Designing a nanobody against a PEP-utilizing enzyme

How does a binder grip a surface that offers mostly rings and small hydrocarbon groups, with polar groups scattered among them? It must cover the nonpolar parts closely without leaving buried polar atoms short of partners. This site on a PEP-utilizing enzyme from Helicobacter labetoulli poses that problem. All structures and binding effects here are inferred by computation rather than observed.

Target, possibly one domain of the enzyme: MMKSIIKQRDLLLSCVLENAAKTPKWELDSTWEKENLSHIESSDILQGVPASAGVVEGEVFIVRGSEDFGKFIPQSILIAQSTNPAWTPLFYNAKAVVTQSGGSLSHGAVTAREMKIPAVMAVPNVLQILKNGDRIRVNGNNGKVEILTR

Starting nanobody: QVQLQESGGGLVQPGGSLRLSCAASGDLSNLLYMGWYRQAPGHQRELVAVKFVNGAIIYTESVKGRFTISRDNARKMVYLQMNSLKPEDTAVYYCNAMFRRNPDDPDDYNDYWGQGTQVTVSS

The predicted pose of the binder on its target:
């Protein structure tokens, strides 16, 4: 599954690059910039690795270590650098899980799939970008994390 | 190795109370947390309450305010005081303990489970 997803993304990127090479520069730059500016203007969308299917919205709660375990607000979206088996009880109160590191075989990904809650892994800089109380949408089908309100 | 034995289950009317006990035996070095899970027929096992060695406590939302987890380290016991019981609390309750056995191996985690004790809430 992981290798197939990576291969599909590489093929899509190759298609985009081939089409860019065939489009006149002035037309590509203008059209490409409009589409990319639209995505940049929607810069509140973060990309990670899809880990557990589903789409949910909820408030961010960042857990940096065990000192935060008792503070976790039920039905929040758990944001962490990574997780391990000691964190498993938090998943029962989490609406979704998003991590900065790890992949589809990490503890966080496996545990989220077992509990059937959405999860996105390997979201770059997510701990720096998100804050407690932010409202986000987690899409575990495609790996997108969208910031709805701050 | 670690062995867990639950007790205190039974039949109770709605609104009643029960206290579950879990006796742990064996080496409790490197314990990370102890707690209670439950499983009703046709449902997945779910967390009820967990107490971490650092003192943090997690409850599932449906029991918060009604159930209280506590631990007696000297006697190696974990308790679950269950008040205001509802028919929806009917389940087999399992004691659970999680350990990190080797801090030099990030994958060396072990959990242990008791055999379960039945709690039935019906009129």
């Amino acid at each position: 599954m992981m290798k197939s997803i990576i291969k599909q993304r590489d093929l899509l990127l190759s298609c985009v690059l081939e089409n860019a090479a065939k489009t006149p520069k002035w037309e590509l730059d203008s059209t490409w910039e409009k589409e990319n500016l639209s995505h940049i203007e929607s810069s509140d969308i973060l990309q990670g690795v899809p880990a557990s299917a589903g789409v949910v919205e909820g408030e961010v709660f960042i857990v940096r270590g065990s000192e935060d375990f008792g503070k976790f607000i039920p039905q929040s979206i758990l944001i962490a650098q990574s997780t391990n088996p000691a964190w498993t009880p938090l998943f029962y109160n989490a609406k979704a899980v998003v991590t900065q590191s790890g992949g589809s075989l990490s503890h966080g990904a496996v545990t989220a799939r077992e509990m059937k809650i959405p999860a996105v892994m390997a979201v770059p800089n997510v701990l720096q970008i998100l804050k407690n109380g932010d409202r986000i949408r987690v899409n575990g089908n495609n790996g997108k994390v969208e910031i709805l309100t701050r | 190795q670690v062995q867990l034995q639950e007790s205190g289950g039974g039949l109770v009317q709605p609104g009643g109370s029960l206290r579950l006990s879990c006796a742990a035996s064996g080496d409790l070095s490197n314990l990370l947390y102890m707690g209670w899970y439950r499983q009703a027929p046709g449902h997945q096992r779910e967390l009820v309450a967990v107490k971490f060695v650092n003192g943090a406590i997690i409850y599932t939302e449906s029991v918060k305010g009604r159930f209280t987890i506590s631990r007696d380290n000297a006697r190696k016991m974990v308790y679950l005081q269950m008040n205001s019981l509802k028919p929806e609390d009917t389940a087999v309750y399992y004691c659970n303990a999680m350990f990190r056995r080797n801090p030099d191996d990030p994958d060396d985690y072990n959990d242990y489970w008791g055999q379960g004790t039945q709690v039935t809430v019906s009129s």

Numbering runs sequentially along each chain, not by an antibody scheme. The target presents helical residues, including Ser66, Phe69, Pro85, Ala86, Pro89, Leu90, Tyr92 and Asn93, along with the loop residues Pro74 and Asn84. The binder meets them with its framework and its three binding loops, CDR1 to CDR3. Every change is made in the binder and compared with the working design, the best so far, which begins as the starting nanobody.

1. What binding outcome is expected from V50M/I58V? Prediction: likely weaker than the working design. Both changes lie in CDR2. Met50 keeps the contact that Val50 makes with target Pro89, but the shorter Val58 leaves target Pro89 and Leu90 for Asn93. The binder shifts, gaining CDR1 contacts while losing others, including Tyr37 against target Tyr92 and the hydrogen bond from Asn54 to the backbone of target Ser66. The new contacts apparently do not compensate.

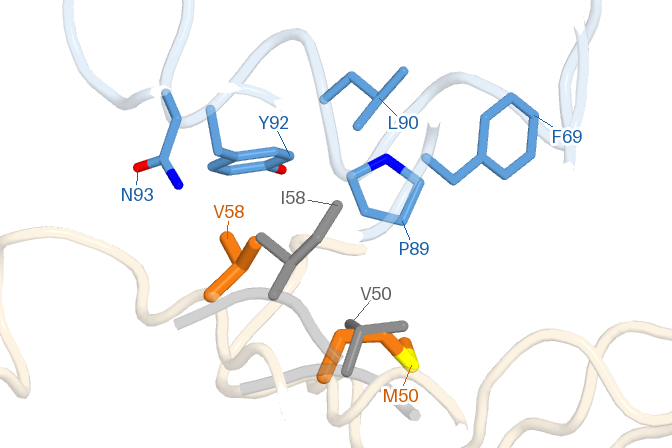
V50M/I58V near target Pro89, Leu90 and Asn93, with old side chains in gray, new ones in orange and target residues in blue. These views use one predicted model apiece and draw its polar contacts as dashes; only those that persist from model to model count as bonds in the text.

2. Does the Y33M/F52I variant bind worse than the working design? Prediction: yes, far worse. Binder Tyr33 in CDR1 rests on target Ala86 and Pro89, and binder Phe52 in CDR2 on target Phe69 and Pro89. With both rings removed, no reliable binding arrangement emerges. Flat aromatic faces suit proline and phenylalanine, so hydrophobicity alone may be insufficient.

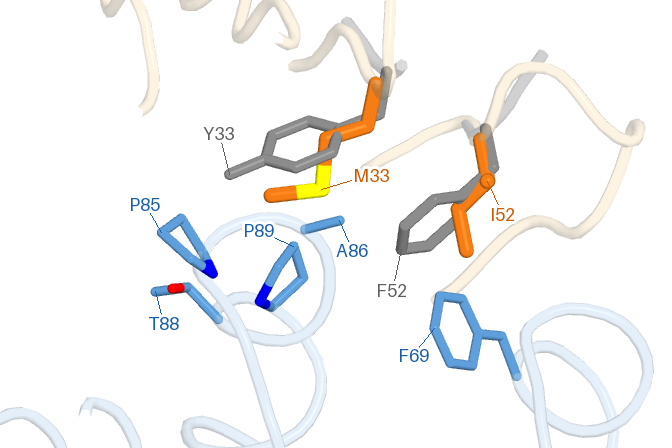
Y33M/F52I overlaid on the earlier pose, near target Phe69, Ala86 and Pro89.

3. In which direction does Y33W/I58V push binding? Prediction: sharply downward. Binder Trp33 still covers target Ala86 and Pro89 and adds a hydrogen bond to the Ala86 backbone. Binder Val58, however, only grazes target Pro89 and Leu90, where isoleucine fits snugly. Shortening position 58 is a plausible cost, though the bulkier tryptophan may contribute.

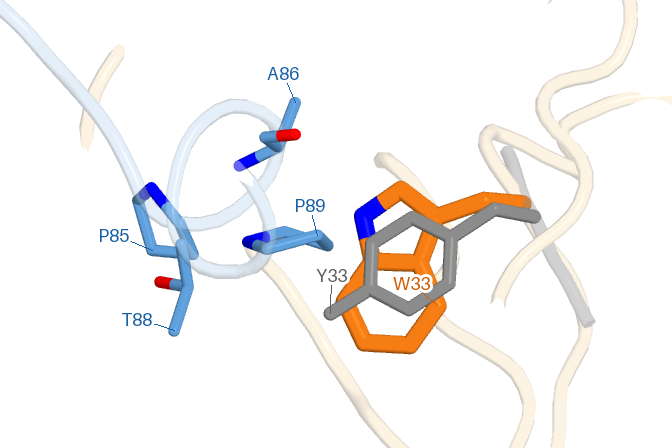
Y33W beside target Pro85, Ala86 and Pro89.

4. Does Y33R/A56I/Y59P make a weaker binder? Prediction: yes, much weaker. No dependable pose is found. Arginine brings charge to the ring's place over target Pro89, and isoleucine adds bulk where binder Ala56 in CDR2 meets target Phe69. Proline lacks a backbone NH and may disrupt the backbone hydrogen bond between binder Tyr59 and target Asn93. Any of these could matter.

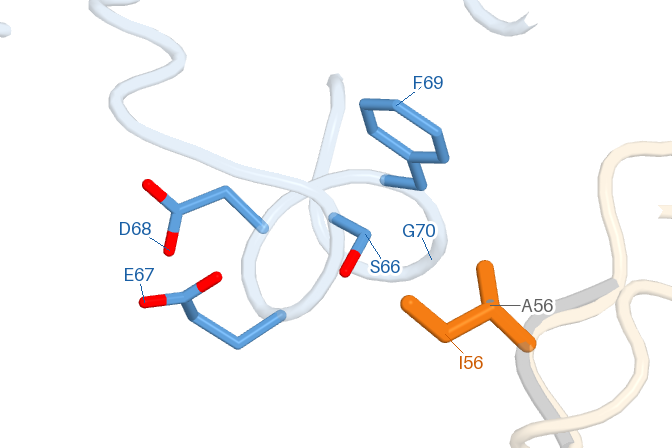
A56I overlaid on the earlier pose, near target Ser66, Phe69 and Gly70.

5. How is A56F/I58L/Y109N expected to compare with the working design? Prediction: likely far weaker. The variant has no convincing pose. Binder Tyr109 in CDR3 lies against target Asn84 and Pro85 and hydrogen-bonds to Asn84. Asparagine keeps polarity but gives up reach and ring surface. The CDR2 changes also alter the shapes facing target Phe69 and Leu90, so the cause is unresolved.

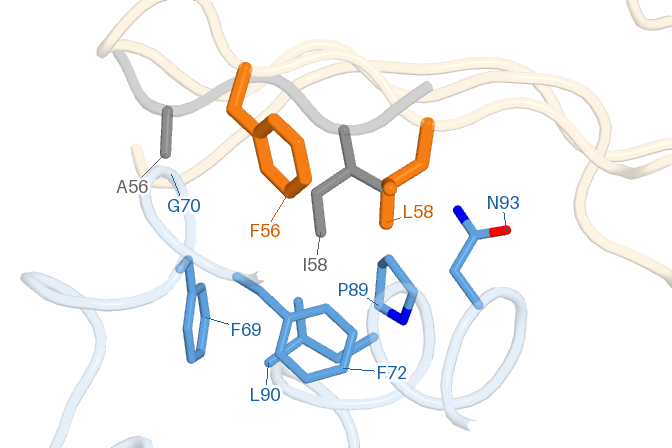
A56F/I58L near target Phe69, Pro89 and Leu90.

6. Is Y33F/F52S/Y59R worse at binding the target? Prediction: yes, by a wide margin. Its placement is uncertain. Phenylalanine preserves the ring at binder position 33, whereas serine is probably too small to cover target Phe69 and Pro89 from position 52. Arginine can in principle keep the backbone bond to target Asn93. The lost ring is a reasonable suspect, but it is not tested alone.

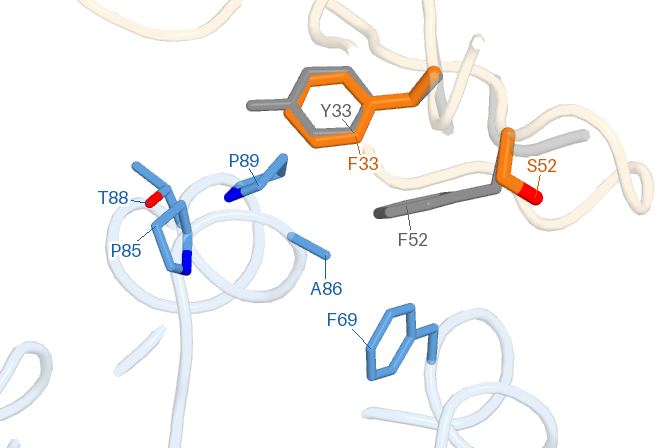
Y33F/F52S overlaid on the earlier pose, near target Phe69, Ala86 and Pro89.

7. Which way does L32I/F52Y move binding? Prediction: upward. Binder Tyr52 stays against target Phe69 and trades contact with Pro89 for a hydrogen bond to the Ala86 backbone, plausibly through its new hydroxyl. In CDR1, Ile32 settles against target Ala86, which Leu32 only brushes. Binder Ile58 also reaches target Phe69. Either change may drive the gain, and both enter the working design.

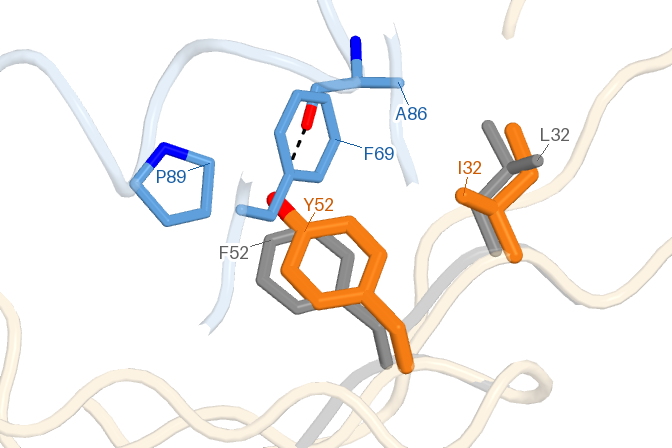
L32I/F52Y beside target Phe69, Ala86 and Pro89.

8. Does Y52H/A56S/I58V weaken binding? Prediction: yes, greatly. Binder His52 loses both the contact with target Phe69 and the bond to Ala86, suggesting that the smaller ring cannot span the two. Binder Val58 keeps target Phe69 but lets go of Leu90. Binder Ser56, like the alanine it replaces, makes only faint contact.

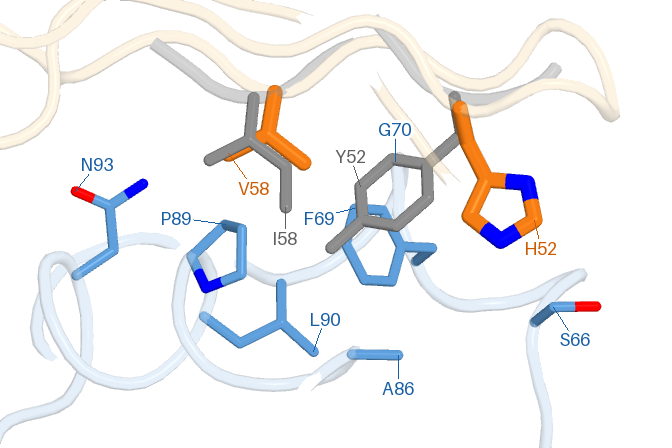
Y52H/I58V near target Phe69, Ala86 and Leu90.

9. What outcome is expected from Y52H/Y109K? Prediction: likely much weaker binding. No trustworthy pose results. The changes remove the binder tyrosines that bond to target Ala86 and Asn84. Histidine and lysine can form hydrogen bonds, but probably cannot reproduce tyrosine's combination of reach and broad ring face.

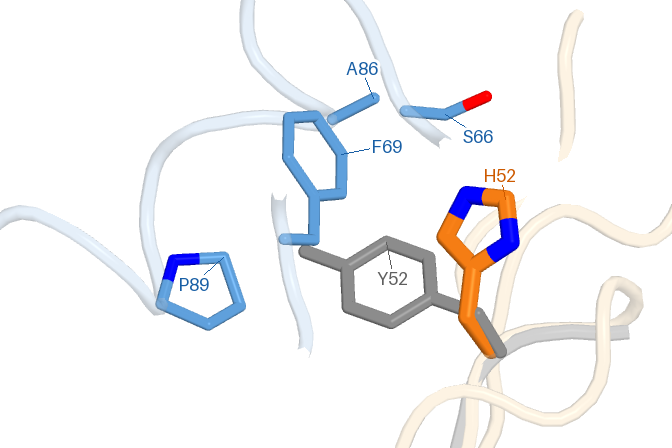
Y52H overlaid on the earlier pose, near target Ser66, Phe69 and Ala86.

10. Does A56L/Y109M bind worse than the working design? Prediction: yes, far worse. Binder Leu56 presses on target Phe69, but binder Ile58 loses that contact and binder Asn54 loses a bond to target Ser66, perhaps through crowding. Binder Met109 lies on target Pro85 and Ala86 without bonding to Asn84. The added nonpolar contacts, including one between binder Gln44 and target Lys116, seem a poor exchange.

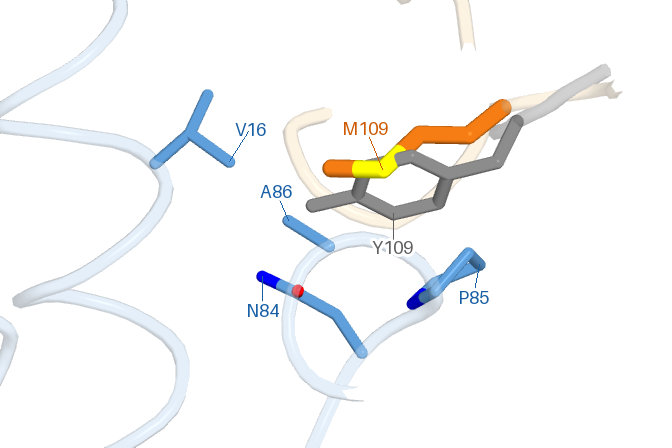
Y109M near target Asn84, Pro85 and Ala86, with the old binder overlaid on the new pose.

11. In which direction does D107N/Y109R push binding? Prediction: steeply downward. The variant cannot be placed with confidence. Binder Asp107 in CDR3 has no lasting target contact, which points toward the loss of Tyr109 from target Asn84 and Pro85. Still, both changes make the loop more positive and might alter its shape.

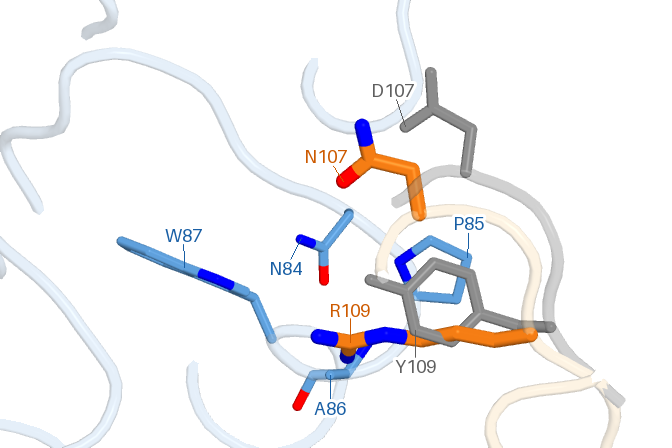
D107N/Y109R overlaid on the earlier pose, near target Asn84, Pro85 and Ala86.

12. Does Y33F/V53T/M98L make a weaker binder? Prediction: no, a stronger one. In CDR3, Leu98 covers target Pro85 and Ala86, where Met98 covers only Pro85, so the branched side chain may fit better. Binder Phe33 releases target Ala86 but stays on Pro89, suggesting that the hydroxyl is dispensable. Position 53 in CDR2 makes no persistent contact before or after. All three changes join the working design, with their separate effects unknown.

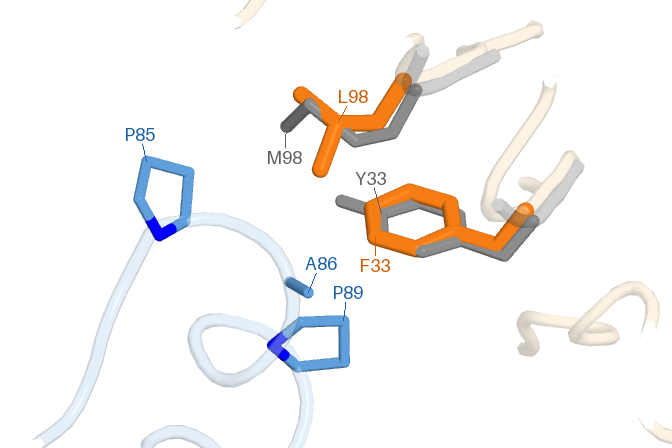
Y33F/M98L beside target Pro85, Ala86 and Pro89.

13. How is F33M/Y52F/N54L expected to fare? Prediction: likely far below the working design. No reliable pose emerges. The binder gives up its ring over target Pro89, its hydroxyl near target Ala86, and the CDR2 amide that bonds to target Ser66. Phe52 supports a pose in the starting design, so that change alone seems an unlikely explanation.

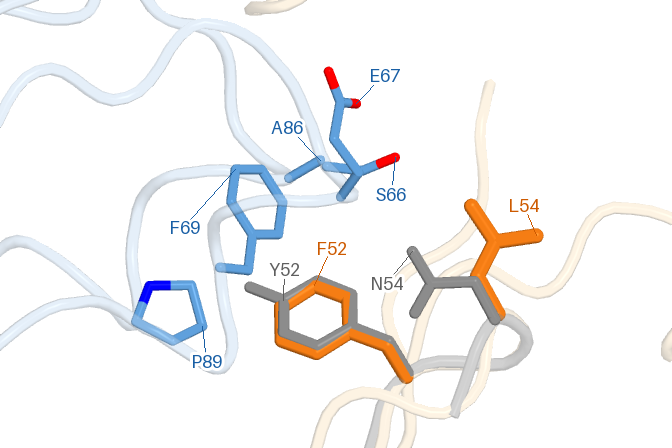
Y52F/N54L overlaid on the earlier pose, near target Ser66, Phe69 and Ala86.

14. Is Y52N/I57N/Y109L worse at binding? Prediction: yes, much worse. The binding arrangement is uncertain. Binder Ile57 in CDR2 only skims target Gly70, so the tyrosines are likelier causes. Asparagine offers little surface to target Phe69, and the leucine side chain cannot hydrogen-bond to target Asn84.

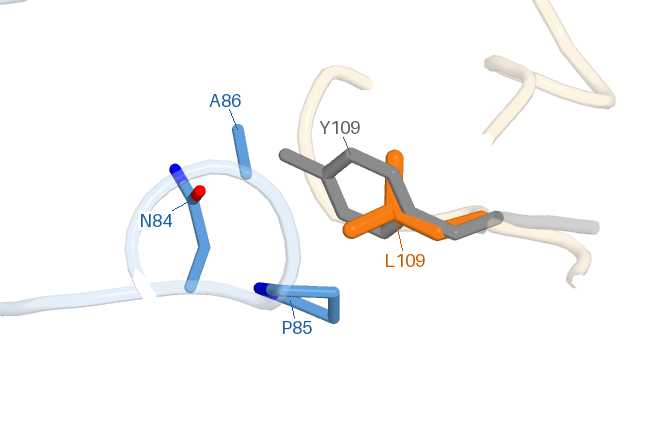
Y109L overlaid on the earlier pose, near target Asn84, Pro85 and Ala86.

15. Which way does F99L/N102S move binding? Prediction: neither way; it stays about level. These CDR3 positions make no sustained target contact with either the old or the new side chains, which probably explains the tolerance. The working design stays as it is.

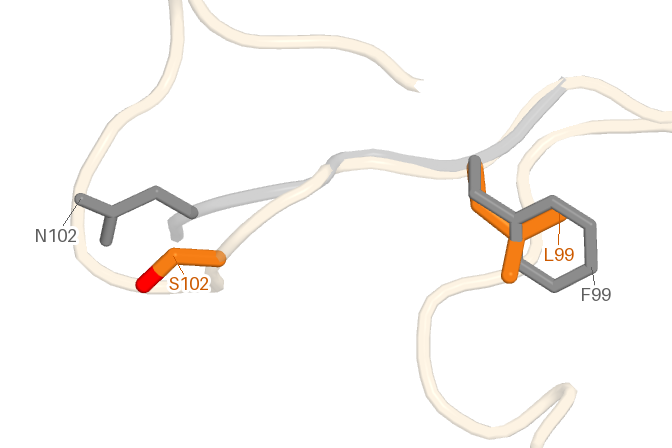
F99L/N102S, with no target residue near enough to draw.

16. Does I32K/F33I/Y109L weaken binding? Prediction: yes, severely. No credible pose is found. Lysine places a charge near target Ala86, which binder Ile32 now touches only lightly. The other changes strip rings from target Pro89 and Pro85 and remove the bond to Asn84. Aliphatic side chains again appear to be poor substitutes.

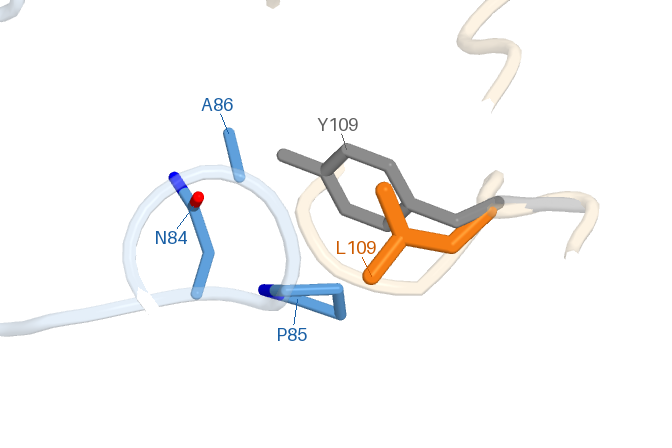
Y109L overlaid on the earlier pose, beside target Asn84, Pro85 and Ala86.

17. What binding outcome is expected from L98F/F99L/R100L? Prediction: likely weaker than the working design. Binder Phe98 covers target Pro85 and Ala86 as leucine does, and positions 99 and 100 remain out of steady contact. Binder Pro106 gains contact with target Asn84, but the bonds from Tyr109 to target Asn84 and from Asn54 to the target Ser66 backbone disappear, as does the contact of Leu47 with target Pro89. The larger ring may displace the binder, though R100L could also reshape CDR3.

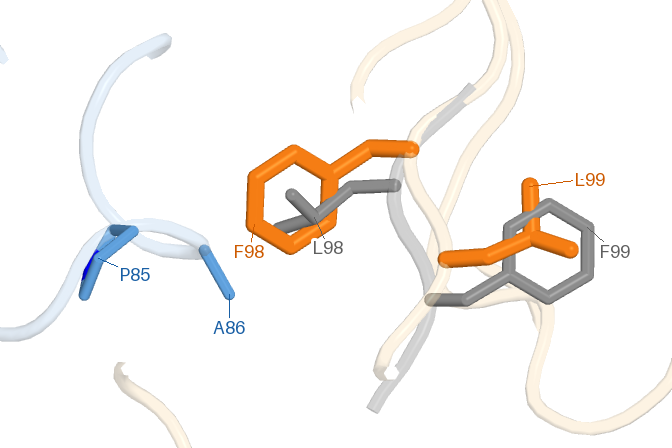
L98F/F99L near target Pro85 and Ala86.

The best design overall comes from trial 12 and carries L32I/Y33F/F52Y/V53T/M98L. It is predicted to bind far better than the starting nanobody, with a confidently modelled interface.

Final nanobody: QVQLQESGGGLVQPGGSLRLSCAASGDLSNLIFMGWYRQAPGHQRELVAVKYTNGAIIYTESVKGRFTISRDNARKMVYLQMNSLKPEDTAVYYCNALFRRNPDDPDDYNDYWGQGTQVTVSS

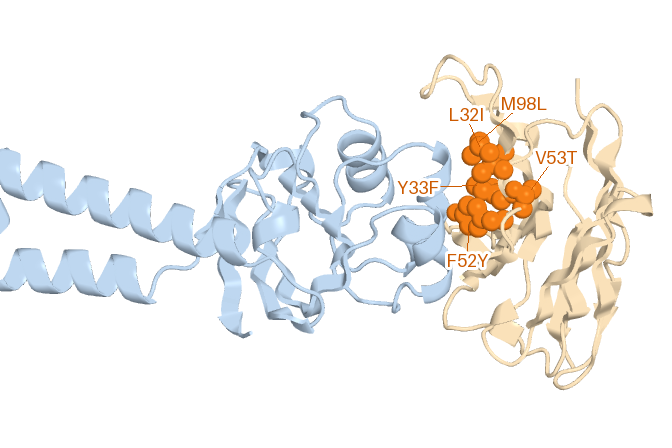
The final complex, with the target in pale blue, the binder in pale orange and side chains that differ from the start as orange spheres.

What does this target want from a binder? The predictions favor a closely fitted nonpolar core. Binder Phe33, Leu47, Val50 and Ile58 surround target Pro89, with Ile58 also reaching Leu90, while binder Leu98 covers target Pro85 and Ala86. In the framework, Tyr37 and Leu47 meet target Tyr92, and Glu61 rests on target Pro74.

They also favor two tyrosines that both pack and hydrogen-bond: binder Tyr52 at target Phe69 and the Ala86 backbone, and binder Tyr109 at target Asn84 and Pro85. Binder Asn54 supplies bonds to target Ser66, and the backbone of binder Tyr59 bonds to target Asn93.

Because changes are always tested in groups, the cautions for individual positions are inferences. The predictions favor keeping phenylalanine or tyrosine at binder position 33 and a small alanine at 56. They weigh against shortening Ile58, putting a smaller side chain at 52, or replacing Tyr109 with a charged, short polar or aliphatic one.